User: The target is a putative tellurite resistance protein from Caudoviricetes.

Target sequence: MFNLFKKKARNAAAEVKKFERKDLMEATVGIAVLIMWADGNAEDSERDKIAKVLANNPALAAFGPEVQSTFNRFDSLCKESGFMLAKVSIMREIQDVKGDPREMEDVLVTGLTVALADGELEEPEEKILRQVATAFGLRIDDYL

Starting binder: SEAEEKRAILQEAYEILREEIRLLRERRRNGGDPDREASRKRIREYLKAYAQLMIAFADEASQ

Computed backbone of the complex, before any changes:
Amino acid sequence: MFNLFKKKARNAAAEVKKFERKDLMEATVGIAVLIMWADGNAEDSERDKIAKVLANNPALAAFGPEVQSTFNRFDSLCKESGFMLAKVSIMREIQDVKGDPREMEDVLVTGLTVALADGELEEPEEKILRQVATAFGLRIDDYL
Amino acid sequence: SEAEEKRAILQEAYEILREEIRLLRERRRNGGDPDREASRKRIREYLKAYAQLMIAFADEASQ
Repeated sequence: MFNLFKKKARNAAAEVKKFERKDLMEATVGIAVLIMWADGNAEDSERDKIAKVLANNPALAAFGPEVQSTFNRFDSLCKESGFMLAKVSIMREIQDVKGDPREMEDVLVTGLTVALADGELEEPEEKILRQVATAFGLRIDDYL
Repeated sequence: SEAEEKRAILQEAYEILREEIRLLRERRRNGGDPDREASRKRIREYLKAYAQLMIAFADEASQ
């Protein structure tokens, strides 16, 4: 499990900034939900996996149950309103961190992590990641 | 506690991942990346490993 990370010095400073801004938490959850729904469909097993991944994200530890409730809100929006309409609303939430380089990178890295969890980046997921990067004024090719 | 230790491990892994991404961006900015495919594979390995670590700790917590 840790073999790849063990190749780096364990003595490196390991202080991770916790997400204390609600806008950052919502943007982070938002990109994960968009990736989950990227092909227009979200299976219950994938939903459970991504919800658990977000619940264990140390950057989100300050929010507690708000992470799950935000996830449920965005997931229901995708289910009830259809993905294309929900995507417009969720992209607005993601853009609330625009202008903060650390927060924008934290959001984008979360999306990349979720998309690559199974080892392959699918075209619909890449399209979402590119759209978010473009909205942030970033180039996704600098992260892949 | 075990939960605090797992969180510290995840925090350390995240910072390592961010540093690898930063180094990649600097190489690409400073005249390109002469072995672009190796660099891409390296970043994907770190991203995948981080995701798998988070999933593994989440599964242990639900047992």

Reply: All structures and binding effects discussed here are computed predictions, not measurements.

User: Would a binder with p.Arg18Leu and p.Leu53Gln lose its grip?

Reply: No, its predicted grip stays about the same. Binder Leu18 gives up salt bridges to target Glu105 and Asp106, while Gln53 loses contact with target Met1 and Phe2. Binder Arg22 now pairs with Glu105, perhaps compensating. The parent stays.

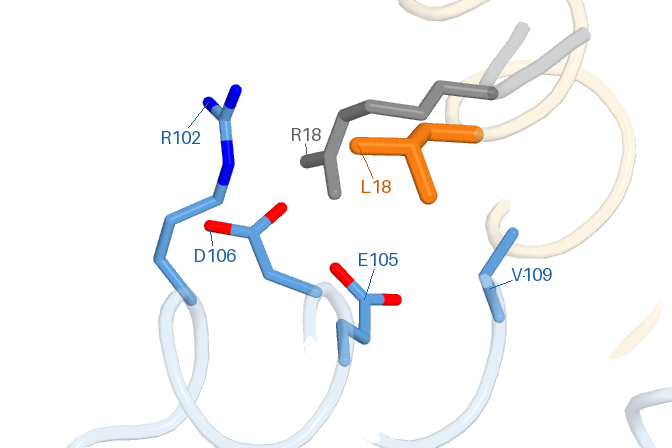
Replacement p.Arg18Leu near target Arg102, Glu105, Asp106 and Val109, with the old side chain gray, the new one orange and target residues blue. Each close-up shows one of several predicted models, with close polar atoms joined by dashes; the text goes by what most predictions agree on, which may be fewer bonds.

User: What's the likely effect of p.Lys48Ile with p.Phe57Leu?

Reply: Likely no real change, so neither is kept. Binder position 48 goes from resting on target Gly119 to grazing it and Leu116, and position 57 leaves target Phe2. Those contacts appear dispensable.

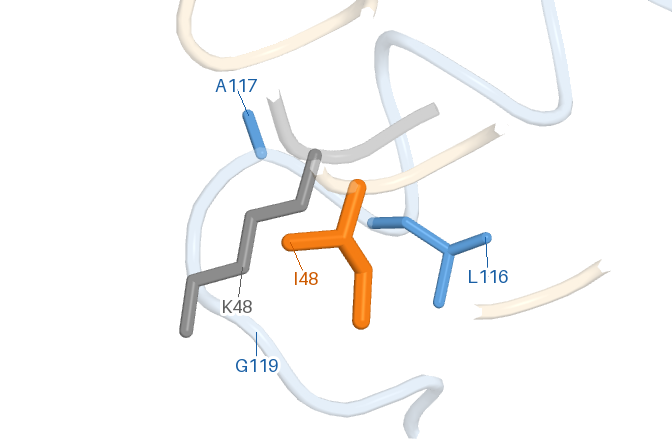
Replacement p.Lys48Ile beside target Leu116, Ala117 and Gly119.

User: Is p.Met54Gln predicted to give the better binder?

Reply: Yes, predicted far better, and it becomes the parent. Methionine in the binder's second helix only leans on target Val53. Glutamine keeps that contact and hydrogen-bonds to the backbone of target Val53 and Asn56. An amide of similar reach probably satisfies polar groups that methionine cannot.

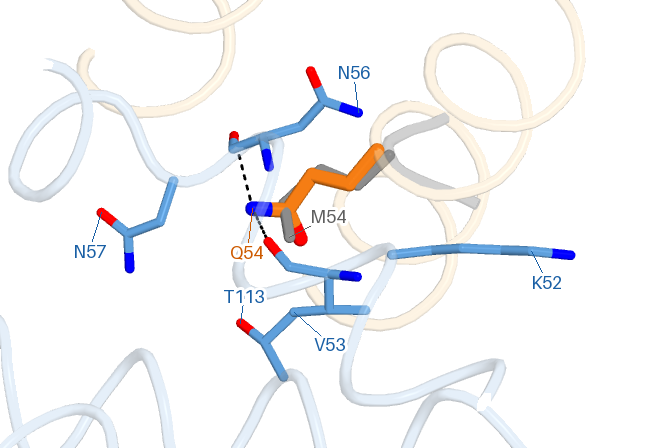
Replacement p.Met54Gln among target Lys52, Val53, Asn56 and Asn57.

User: How does p.Gln52Ala change binding?

Reply: It leaves predicted binding about as is. In this parent, binder Gln52 has no lasting target contact, and neither does alanine, so there seems little to lose. The parent stays.

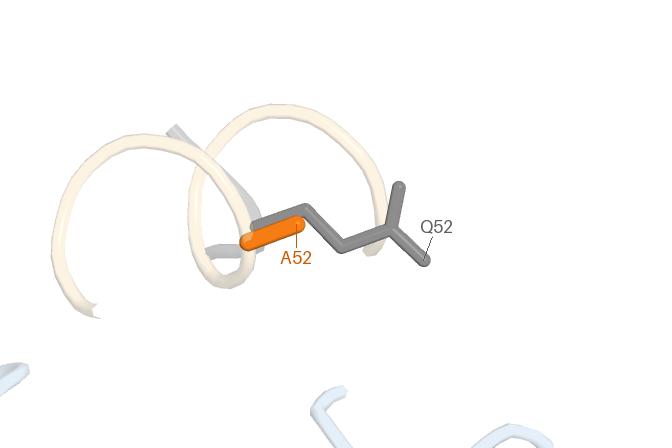
Replacement p.Gln52Ala, with no target residue close enough to draw.

User: Do p.Leu47Ile and p.Ala51Lys do anything to binding?

Reply: Yes, they weaken it greatly in the prediction and are dropped. In the parent, binder Leu47 lies against target Leu112 and Leu116, and Ala51 against Thr113 and Ala117. The variant cannot be placed reliably. A long, charged lysine may not fit, though isoleucine could share the blame.

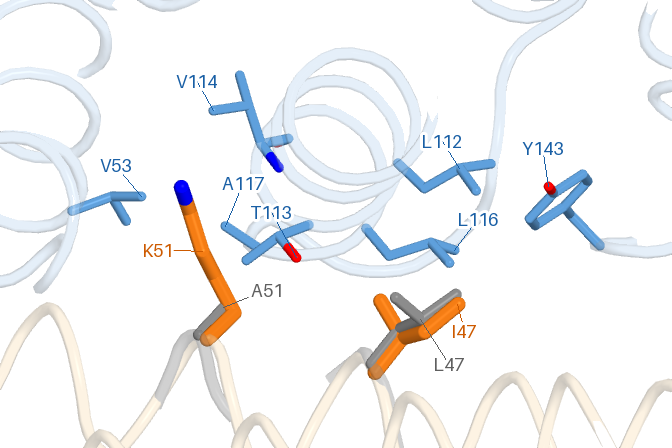
Replacements p.Leu47Ile and p.Ala51Lys, laid onto the parent's pose near target Leu112, Thr113, Leu116 and Ala117.

User: Would p.Ala51Thr alone loosen the grip?

Reply: Yes, the predicted grip loosens, so alanine stays. Threonine still touches target Ala117 but loses Thr113, and binder Ile55 loses target Val53. Even a modestly larger side chain seems to disturb the close fit.

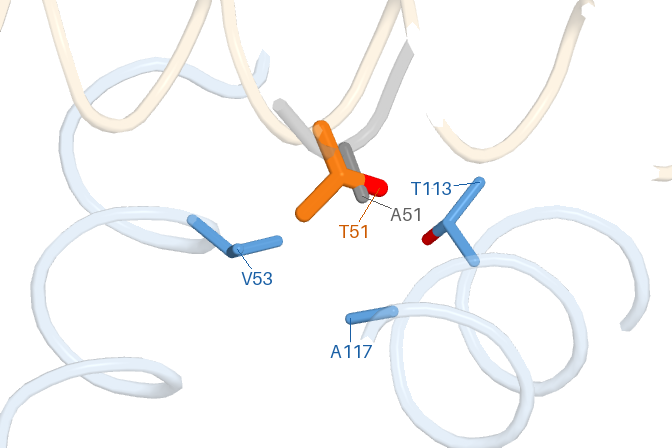
Replacement p.Ala51Thr near target Val53, Thr113 and Ala117.

User: What should I expect from p.Arg25Leu with p.Leu47Ala?

Reply: Likely a loss in binding, so both are discarded. Leucine at binder position 25 cannot make arginine's salt bridge to target Glu105 or hydrogen bond to Tyr143, and meets Ile140 instead. Binder Ala47 keeps target Leu112 but loses Leu116, and the pose shifts. Either loss could matter.

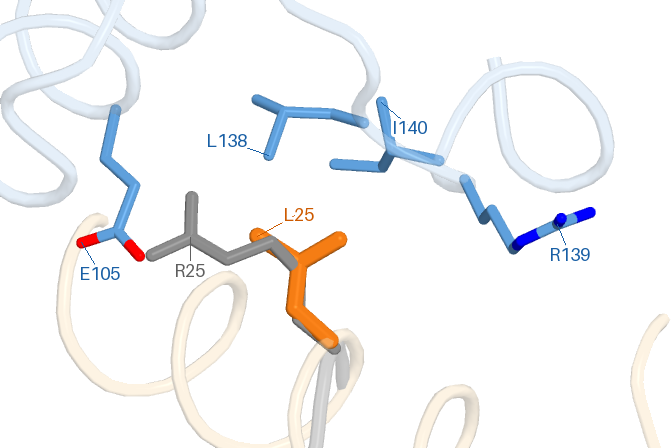
Replacement p.Arg25Leu near target Glu105 and Ile140, with the old binder laid onto the new pose.

User: Is the variant with p.Arg7His and p.Ala58Leu predicted to bind better?

Reply: No, predicted far worse, and the parent stays. Binder position 7 loses only a faint touch on target Ala61, while Leu58 keeps target Lys52 and adds Ala55. These contacts do not explain the drop.

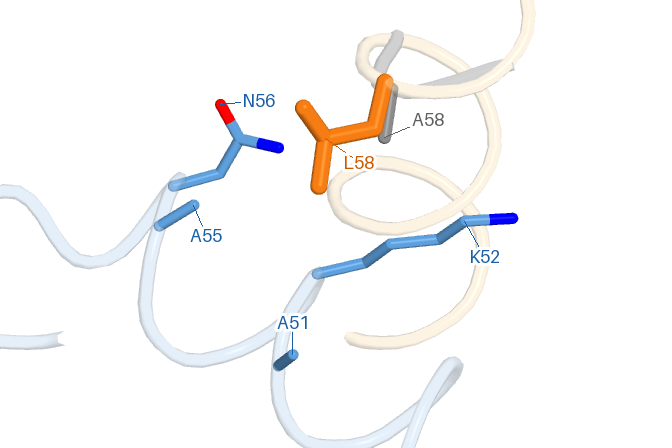
Replacement p.Ala58Leu near target Lys52 and Ala55, with the old binder laid onto the new pose.

User: How do p.Tyr14Arg and p.Leu24Asn change binding?

Reply: They boost predicted binding, making a new parent. On the binder's first helix, Arg14 turns a hydrogen bond with target Asp106 into a salt bridge and still touches Val109. Where leucine only brushes target Asp142, binder Asn24 hydrogen-bonds to its backbone. Both plausibly suit this acidic surface, but their shares cannot be separated.

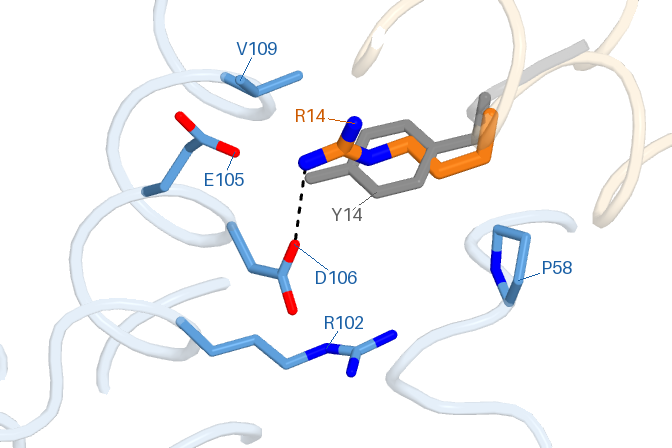
Replacement p.Tyr14Arg beside target Asp106 and Val109.

User: Do p.Ile43Val and p.Lys48Gly do anything at all?

Reply: Not really, they are predicted neutral and are not kept. Binder Val43 settles against target Tyr143, which isoleucine only skims. Gly48 loses target Gly119 and just grazes Leu116, again suggesting that lysine contributes little there.

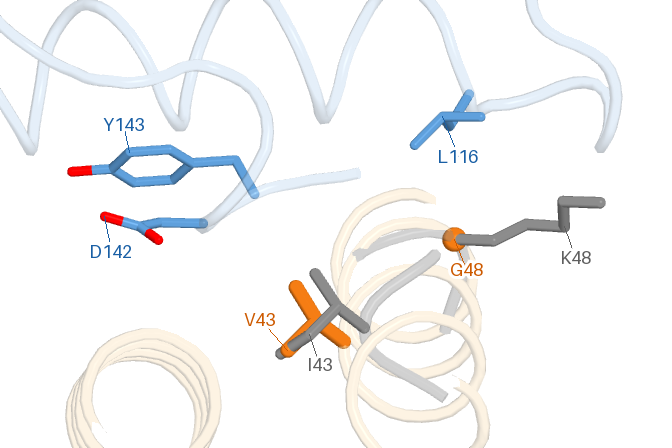
Replacements p.Lys48Gly and p.Ile43Val near target Leu116, Asp142 and Tyr143, with the old binder laid onto the new pose.

User: Would p.Arg14Tyr with p.Asn24Tyr cost the binder its grip?

Reply: No, the predicted grip is much the same, and the parent stays. Binder Tyr14 returns to a hydrogen bond with target Asp106. Binder Tyr24 trades the backbone bond at target Asp142 for one at Leu144 and lies along Asp142 to Leu144, apparently another workable way to hold this end.

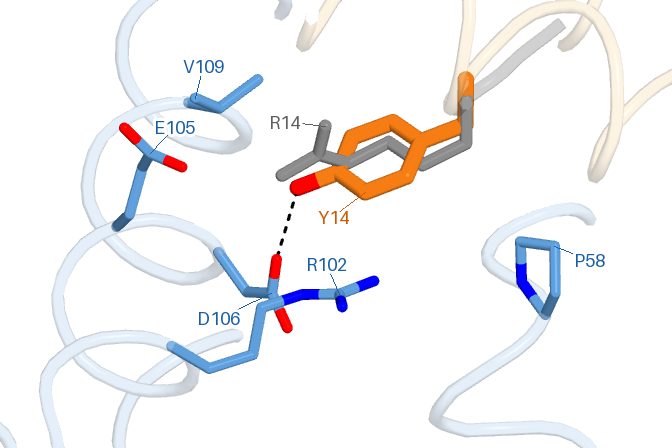
Replacement p.Arg14Tyr beside target Asp106 and Val109.

User: What's the likely effect of p.Ala51Glu with p.Gln54Phe?

Reply: Likely a large loss in binding, so both are dropped. No dependable pose emerges. Phenylalanine lacks the amide that binder Gln54 offers the backbone of target Val53 and Asn56, and glutamate brings bulk and charge to Ala51's snug spot. Either could be responsible.

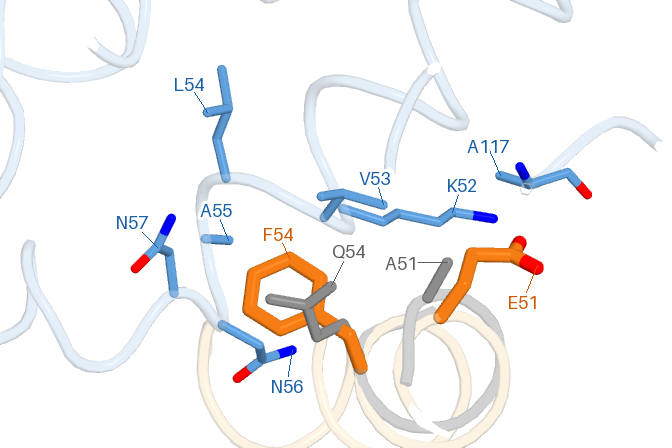
Replacements p.Gln54Phe and p.Ala51Glu, laid onto the parent's pose near target Val53, Asn56 and Ala117.

User: Are p.Arg28Lys and p.Ile55Trp predicted to improve on the parent?

Reply: No, predicted far worse, and neither is kept. Binder Lys28 preserves the salt bridge to target Asp142. Trp55 keeps target Lys49 but leaves Lys52 and Val53 for Ile50, Val114 and Ala117, while binder Gln54 loses its hydrogen bond to Val53. The bulky ring may displace its neighbour, though this step does not isolate it.

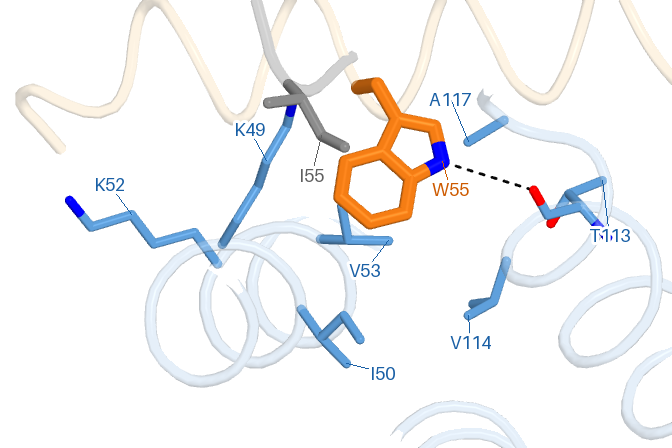
Replacement p.Ile55Trp among target Lys49, Ile50, Val53, Val114 and Ala117.

User: Briefly, how do p.Gln11His and p.Arg28Trp affect binding?

Reply: They erode predicted binding severely, so the parent stays. Binder His11 hardly reaches target Pro58, which glutamine rests against. Trp28 forfeits the salt bridge to target Asp142 and only skims it and Arg139. The lost charge pair is a plausible cause, but both positions lose contact.

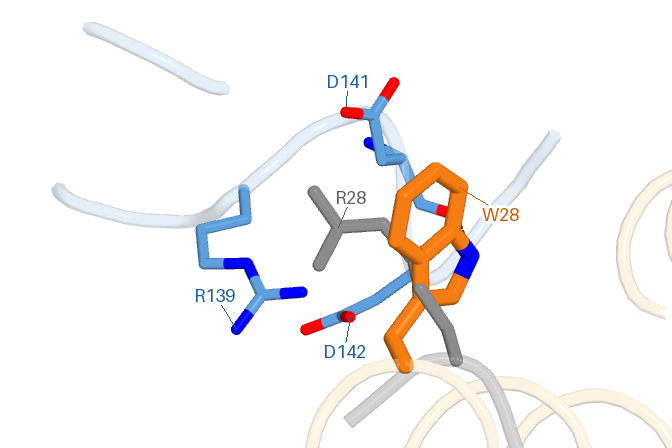
Replacement p.Arg28Trp near target Arg139, Asp141 and Asp142.

User: Does pairing p.Arg14Tyr with p.Arg25Lys do anything?

Reply: Yes, it strengthens predicted binding and gives the next parent. Binder Tyr14 again hydrogen-bonds to target Asp106. Lys25 keeps arginine's bonds to target Glu105 and Tyr143 and also nestles against Tyr143, while binder Asn24 gains a bond to target Asp141's backbone. The slimmer lysine may fit better, though it is never tried alone.

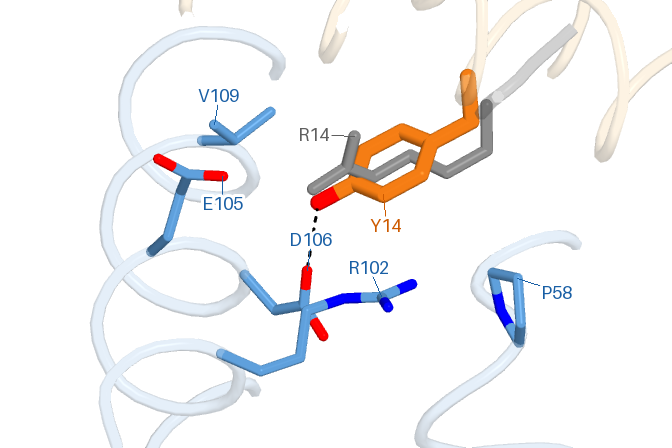
Replacement p.Arg14Tyr near target Arg102, Asp106 and Val109.

User: Would p.Ile16Asp with p.Arg18Leu loosen the grip?

Reply: Yes, the predicted grip loosens greatly, so both are discarded. Binder Leu18 loses the salt bridge to target Glu105, and the pose shifts. Position 16 has no stable target contact before or after. Since Leu18 is tolerated in the first step, aspartate may be unsettling the binder itself, or this parent may rely more on Arg18.

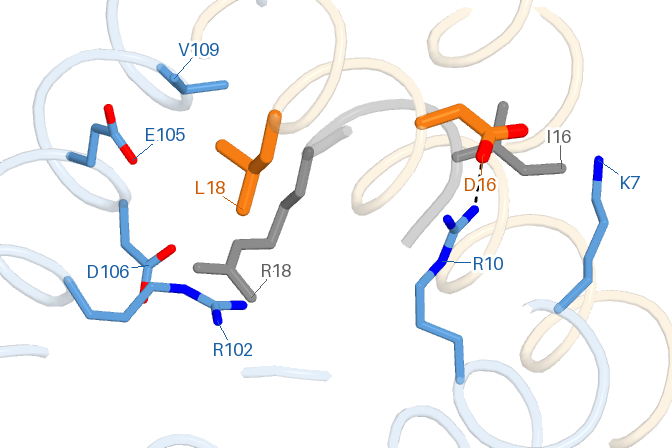
Replacements p.Arg18Leu and p.Ile16Asp near target Arg102, Glu105 and Asp106, with the old binder laid onto the new pose.

User: What's the likely effect of p.Arg18Glu with p.Lys48Leu?

Reply: Likely a loss in binding, and the parent stays. Binder Glu18 loses the bridge to target Glu105 and puts a negative charge near Asp106, while position 48 moves from target Leu116 to Ala117. Repulsion seems the likelier cause, as other replacements at 48 appear in neutral variants.

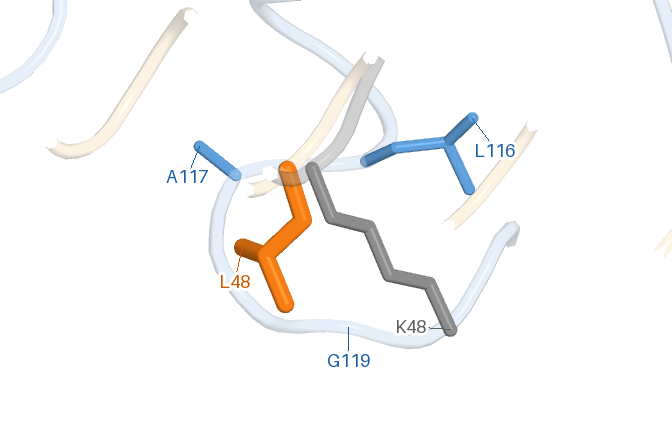
Replacement p.Lys48Leu beside target Leu116, Ala117 and Gly119.

User: Which design comes out best overall?

Reply: The one carrying p.Leu24Asn, p.Arg25Lys and p.Met54Gln, predicted to bind far better than the start.

Its sequence: SEAEEKRAILQEAYEILREEIRLNKERRRNGGDPDREASRKRIREYLKAYAQLQIAFADEASQ

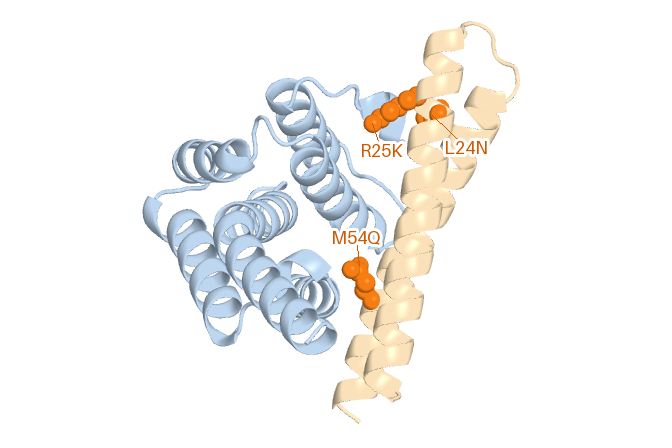
The whole final complex, with the target pale blue, the binder pale orange and side chains that differ from the start as orange spheres.

User: What does this target want from a binder?

Reply: Most clearly, the predictions favor glutamine at binder position 54, hydrogen-bonding to the backbone of target Val53 and Asn56. Nearby they favor a small Ala51 against target Thr113 and Ala117, and aliphatic Leu47 and Ile55 against target Leu112, Leu116 and Val53.

Along the binder's first helix, they favor positive charges and hydrogen-bond donors: Arg18 and Lys25 for target Glu105, Arg28 for Asp142, tyrosine or arginine at 14 for Asp106, and asparagine or tyrosine at 24 for the backbone around Asp142. Binder positions 48 and 52 look tolerant.

They disfavor enlarging binder Ala51. Less certainly, since these replacements come in pairs, they disfavor added bulk at 54, 55 or 58, acidic residues at 16 or 18, and loss of the positive charge at 25 or 28.